Mutations in a minibinder against ThiS

This site on ThiS, a bacterial thiamine biosynthesis protein, posed a mixed chemical problem. Small nonpolar residues on its strands and loops lay beside a helical run of arginines, so a binder had to accommodate both greasy and charged surface.

Target sequence: MSAVLHINGREEPLSAASVAELLAARGIAEGTPGVAVALNGAVVPRRRWHETPLQPGDSLEIVRPIQGG

Starting minibinder, 81 residues: GALELIRAIRREVRRPRIAARYVRQLRRRFARDPVVANPLAAIEDILGFPGYNAELQDVVLYLVRYLDRAVRRALRAAANQ

Here is the predicted structure of the unmutated complex.
């Protein structure tokens, strides 16, 4: 059995220790404007991304601006 | 009240300096409640970006939904004490 996360409604393998690490793996640097994150229904502000651990079964919502909008 | 301030933030999303004033008022009222303070911090961060535009306004409005839920939960908890 492998550990998983739920990101934007999709199941993905848990391969990052923190919110910041997960975002970096997805190409989202800490200084990227307009990115919002909610973990298990609670907003995680940018300054806490690096200190917010991820656990098996966590649900993340990652919202970022779309191009051309 | 707090809900009126949330409505004001939503109404003024195109004017980030004005919206930020309402965010600051809510932060003073909920300084010790991280469930409310965290979405306020996220909103304030985006309102302060120099290239604030329509796409960032949409992200702010998304975060206002979390703020609204958090404030309503906090008000319910206070009413039950």
């Amino acid at each position: 059995m492998s550990a998983v996360l739920h990101i934007n409604g999709r199941e993905e393998p848990l391969s990052a220790a923190s919110v910041a690490e997960l975002l970096a793996a997805r190409g989202i640097a800490e200084g990227t404007p307009g990115v919002a994150v909610a973990l298990n229904g609670a907003v995680v502000p940018r300054r806490r991304w690096h200190e917010t651990p991820l656990q098996p079964g966590d649900s993340l919502e990652i919202v970022r601006p779309i191009q051309g909008g | 009240g707090a809900l009126e301030l949330i409505r004001a933030i939503r109404r003024e999303v195109r004017r980030p300096r004005i919206a930020a004033r309402y965010v600051r008022q809510l932060r003073r009222r909920f300084a010790r409640d991280p469930v409310v303070a965290n979405p306020l911090a996220a909103i304030e961060d985006i309102l302060g970006f120099p290239g604030y535009n329509a796409e960032l306004q949409d992200v702010v409005l998304y975060l206002v939904r979390y703020l609204d839920r958090a404030v309503r939960r906090a008000l319910r908890a206070a009413a039950n004490q």

All structures, and all verdicts on binding, were computed rather than measured. Each round introduced mutations into the running best, initially the starting binder.

1. A41E replaced an alanine in binder helix 3 that only grazed target P45 and R47. In brief, the prediction was much better. The glutamate packed against both residues and formed a salt bridge with R47, probably benefiting from added reach and complementary charge. It was carried forward.

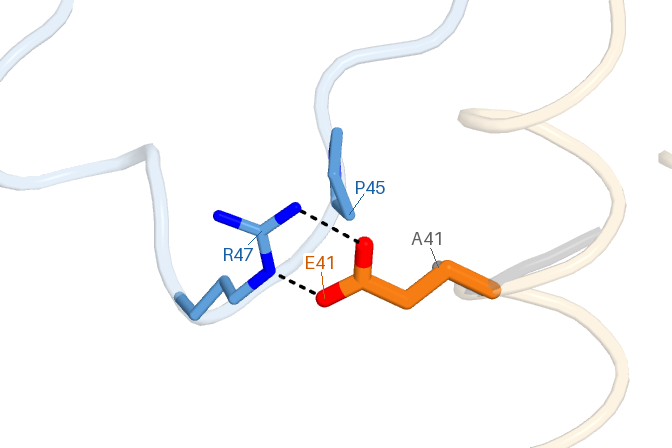
A41E beside target P45 and R47, with the old side chain gray, the new one orange and target residues blue. The close-ups each come from a single predicted structure, whose polar contacts are dashed; the discussion ignores those that don't recur across predictions.

2. N38I changed a helix 3 asparagine resting against target P45. Compared with the running best, it produced far looser predicted binding. The model could not place this variant reliably, so no contacts explained the loss. Asparagine stayed.

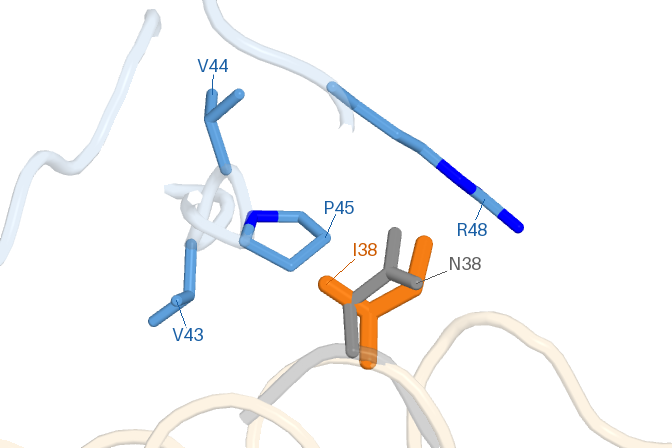
N38I with target V43, V44, P45 and R48.

3. V59P replaced a helix 4 valine touching target G34, V63 and P65. The model suggested that affinity remained about where it was. Proline kept those partners, while binder E55 shifted to target I66 and binder L56 to target P65. Its nonpolar ring apparently served as well, but valine was retained.

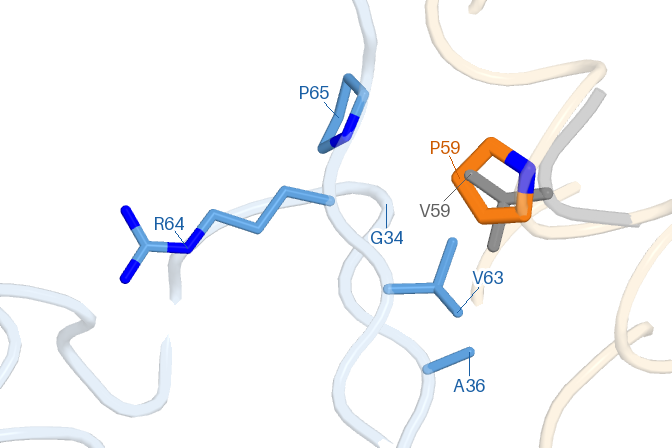
V59P with target G34, V63 and P65.

4. E41T and F49N altered the glutamate paired with target R47 and a loop phenylalanine lying against target P33. Carrying both, the binder was expected to attach far less firmly. Threonine kept target P45 but lost R47, and asparagine scarcely reached P33. The broken salt bridge was a plausible cause, though neither mutation was isolated. Both were dropped.

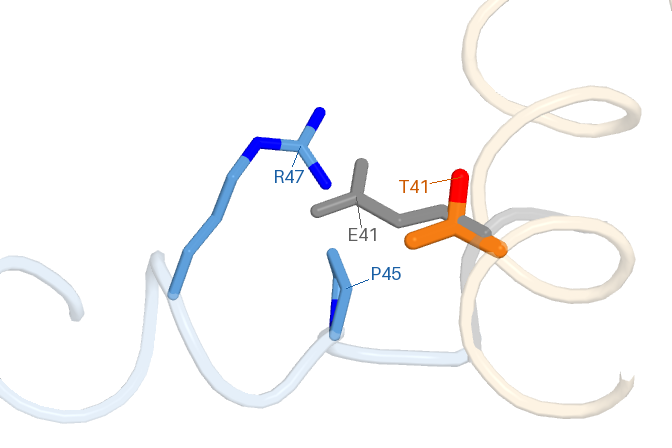
E41T with target P45 and R47.

5. V35R changed a helix 3 valine with no steady target partner, while E41A removed the carboxylate facing target R47. It seemed from the model that affinity fell. Arginine found no lasting contact, alanine only brushed target P45 and R47, and binder V59 lost target V63. As the reverse of round 1, E41A was the likelier culprit. Neither was kept.

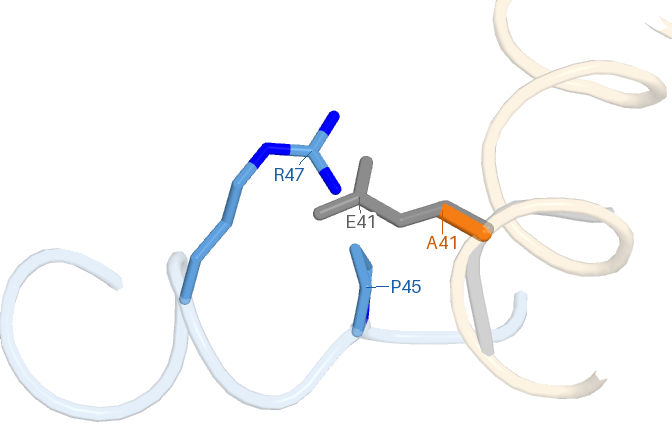
E41A with target P45 and R47.

6. D45P replaced the helix 3 aspartate that formed a salt bridge with target R46. Predicted binding strength was lower than for the running best. Proline made no steady contact, and binder L56 moved from target G34 to P65. The lost charge pair may have mattered, as may proline's tendency to distort helices. Aspartate stayed.

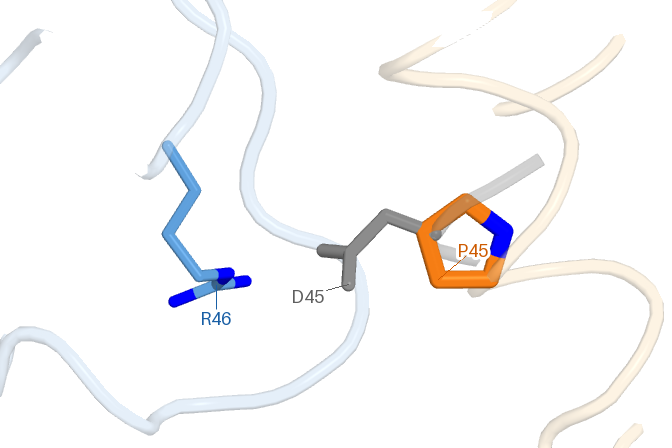
D45P with target R46.

7. L63M exchanged a helix 4 leucine seated on target A36 and V43. In a word, the prediction was neutral. Methionine kept both and reached target V63. Binder Y62 gained packing and a hydrogen bond with target E61, while binder V59 traded target G34 and V63 for R64. Gains and losses perhaps cancelled, and leucine remained.

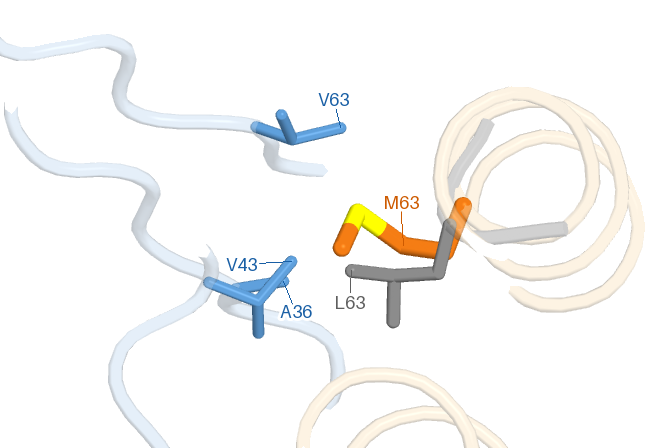
L63M with target A36, V43 and V63.

8. F49M replaced the loop phenylalanine on target P33. Against the running best, it gave roughly equivalent computed binding and was set aside. Methionine covered target P33 and G34, but binder V59 lost G34 and binder D45 lost its salt bridge. Either the new packing compensated or that bridge contributed only modestly.

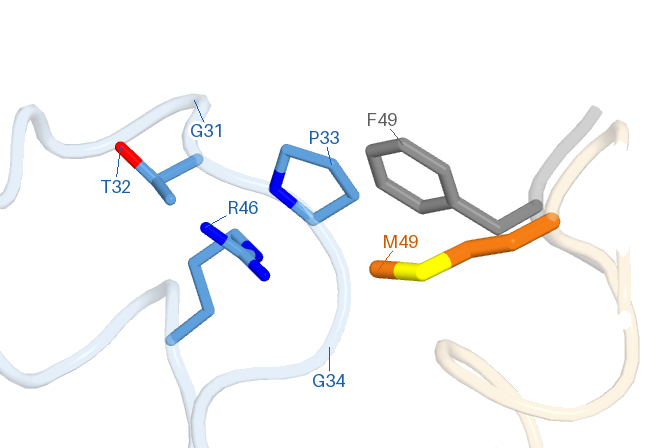
F49M with target P33, G34 and R46.

9. F49T put a small polar residue in place of the same ring on target P33. The model suggested higher affinity than before. Threonine only skimmed target P33 and G34, while binder L56 gained target P65 and binder V59 lost G34. These contacts did not readily explain the gain; perhaps the loop settled more comfortably. This became the running best.

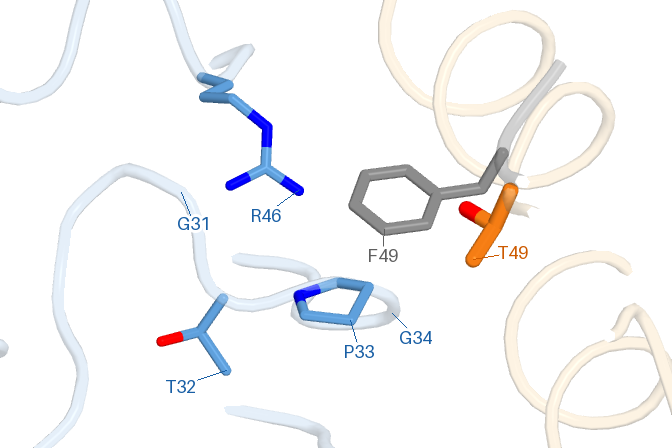
F49T with target P33, G34 and R46.

10. E41Q neutralized the partner of target R47, and Y62T shortened a helix 4 tyrosine lying on target V63. With these mutations, the binder was predicted to hold much less firmly. Glutamine retained only target P45, while threonine still touched V63. Binder D45 also lost its salt bridge, and binder L56 lost target P65. Losing both charge pairs probably hurt, although Y62T could have contributed. Neither was adopted.

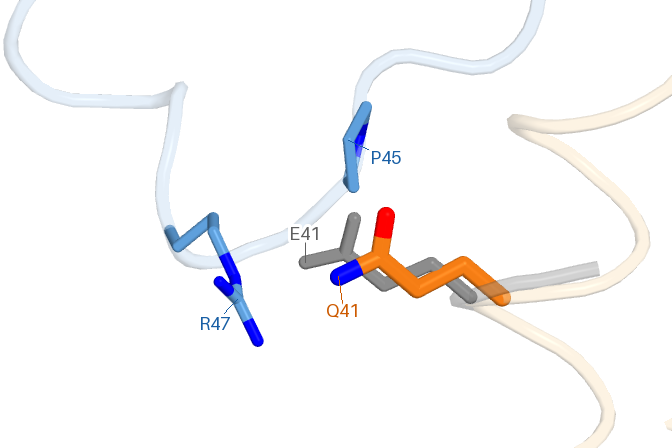
E41Q with target P45 and R47.

11. E41M alone replaced the glutamate contacting target P45 and R47. This seemed to leave modelled affinity lower. Methionine still lay against P45 but no longer engaged R47, suggesting that length could not substitute for negative charge. Glutamate stayed.

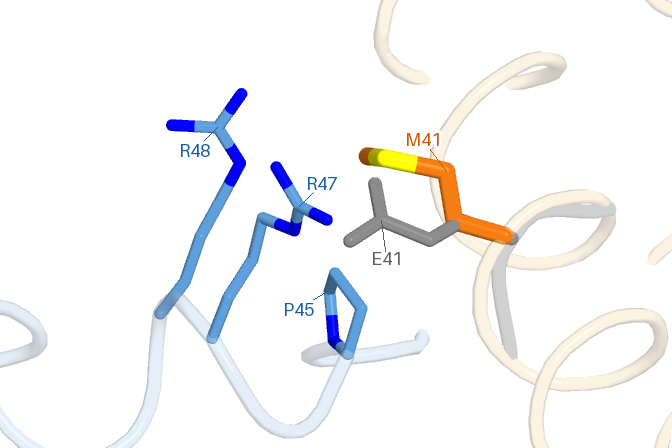
E41M with target P45, R47 and R48.

12. D45E lengthened the acid paired with target R46, and L63Q put an amide where leucine met target A36 and V43. Computed binding strength fell far below that of the running best. Glutamate preserved the bridge and added packing against R46, whereas glutamine lost V43. New contacts from binder V59 to target R64 and binder Y62 to target E61 did not compensate. A polar group on a nonpolar patch seemed the likelier problem, and the pair was dropped.

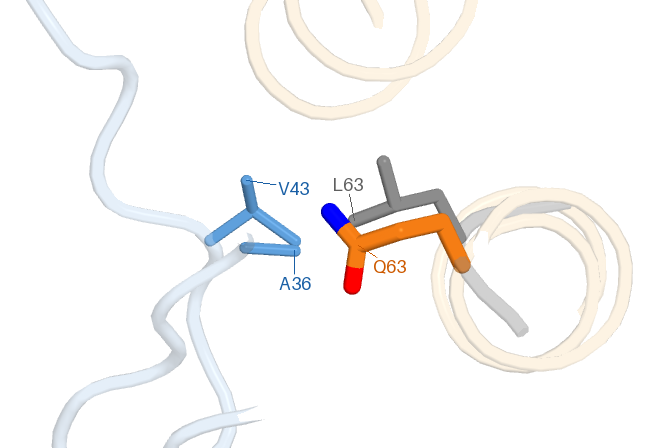
L63Q with target A36 and V43.

13. E41D shortened the acid facing target R47, while Y66D replaced a helix 4 tyrosine spanning target A38, G41 and V43. In short, the prediction was far worse. Binder D41 kept the salt bridge but lost packing on R47, and binder D66 touched only V43. Loss of the ring's broad cover plausibly mattered, though the shorter acid might have shared the blame. Neither was retained.

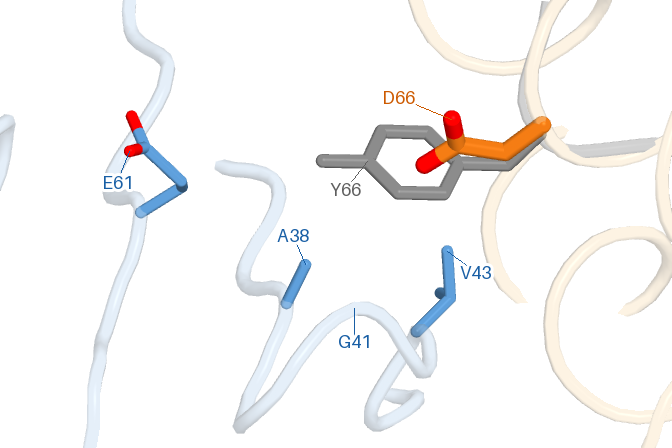
Y66D with target A38, G41, V43 and E61.

14. R17K in helix 2 and P34E in helix 3 changed residues without steady target contacts. Relative to the running best, they produced about the same predicted binding and were left behind. Lysine remained unengaged, while glutamate formed a salt bridge with target R48. That pairing may have barely repaid the cost of displacing water.

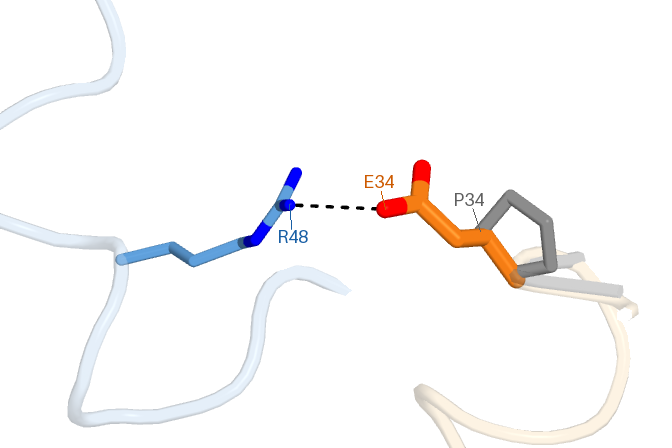
P34E with target R48.

15. E41Q and Y62L replaced the glutamate on target P45 and R47 and the tyrosine on target V63. The model put affinity far lower than before. Leucine maintained the V63 contact, but glutamine lost R47, and binder D45 lost its bridge to target R46. The echo of round 10 pointed toward E41Q without isolating it. Both were discarded.

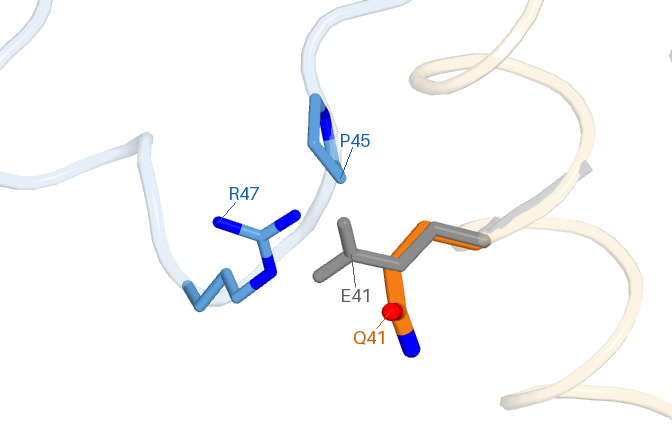
E41Q with target P45 and R47.

16. R27Q changed a helix 2 arginine with no stable target contact, and E55G removed a helix 4 side chain resting on target P65. Carrying both, the binder was expected to attach more firmly. Glutamine found no partner, glycine barely reached P65, and binder V59 gained target R64. Helix 4 may have seated differently, but credit could not be divided. Both were carried forward.

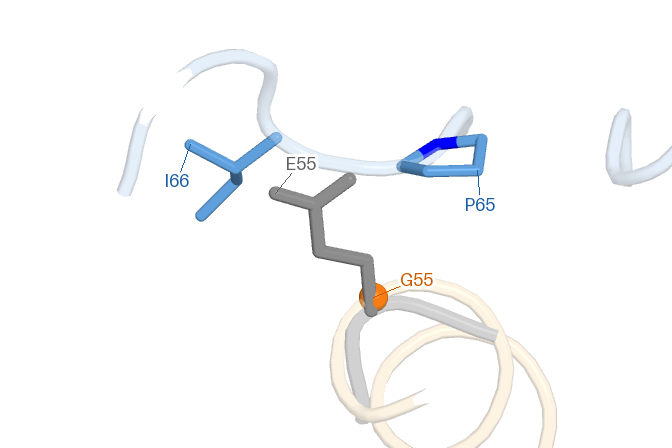
E55G with target P65 and I66.

17. P39T replaced a helix 3 proline against target V43, and Y62V replaced the tyrosine on target V63. Together they appeared to leave predicted affinity higher. Both new residues kept those partners, and binder V59 also engaged target V63. Removing proline might have eased the helix, or compact valine might have allowed closer packing. The pair joined the running best.

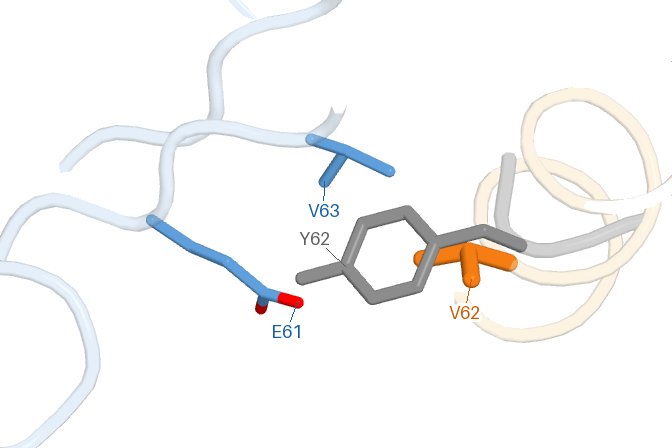
Y62V with target E61 and V63.

18. D45E extended the partner of target R46, while Y66F removed the hydroxyl from the ring covering target A38, G41 and V43. Modelled binding strength seemed level with the running best. Glutamate kept the bridge and packed against R46, and phenylalanine preserved the ring's contacts. This suggested that the hydroxyl was dispensable and that L63Q had driven the loss in round 12. Neither mutation was kept.

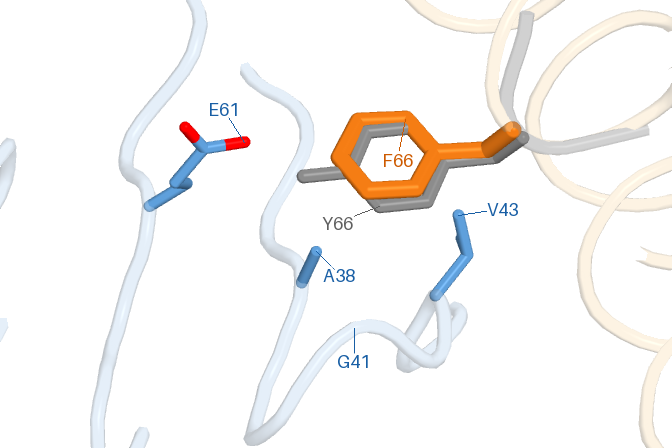
Y66F with target A38, G41, V43 and E61.

The overall best came from round 17 and carried R27Q, P39T, A41E, F49T, E55G and Y62V. It was predicted to bind far better than the start, with a confidently modelled interface.

Final sequence: GALELIRAIRREVRRPRIAARYVRQLQRRFARDPVVANTLEAIEDILGTPGYNAGLQDVVLVLVRYLDRAVRRALRAAANQ

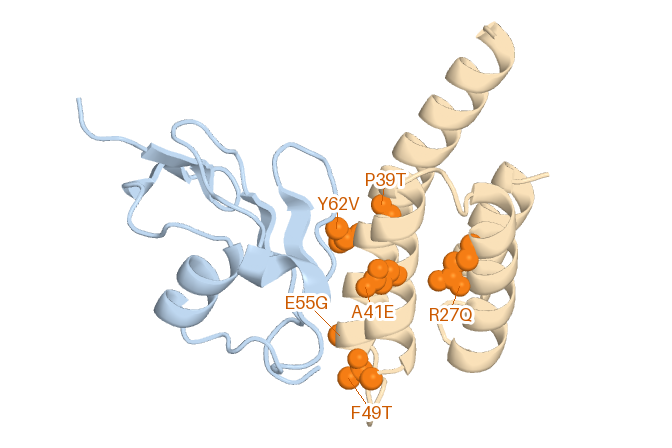
The final complex, with the target pale blue, the binder pale orange and side chains differing from the start as orange spheres.

The predictions favored acids facing the target's arginines and nonpolar side chains covering its strands. On binder helix 3, the clearest preference was E41 against target R47, supported by an acid at 45 against target R46 and asparagine at 38 against target P45. Binder T39 and I46 rested on target V43 and G34, respectively.

On helix 4, the predictions favored leucine or methionine at 63 over target A36 and V43, and an aromatic ring at 66 over target A38, G41 and V43. Binder L56, V59 and V62 covered target G34 and V63 through P65, while binder R69 hydrogen-bonded to the backbone of target G41. Threonine suited binder loop position 49, and position 55 needed no bulk. The changes to avoid in the binder were an uncharged residue at 41, isoleucine at 38, proline at 45 and, on the evidence of paired mutations, glutamine at 63 or aspartate at 66.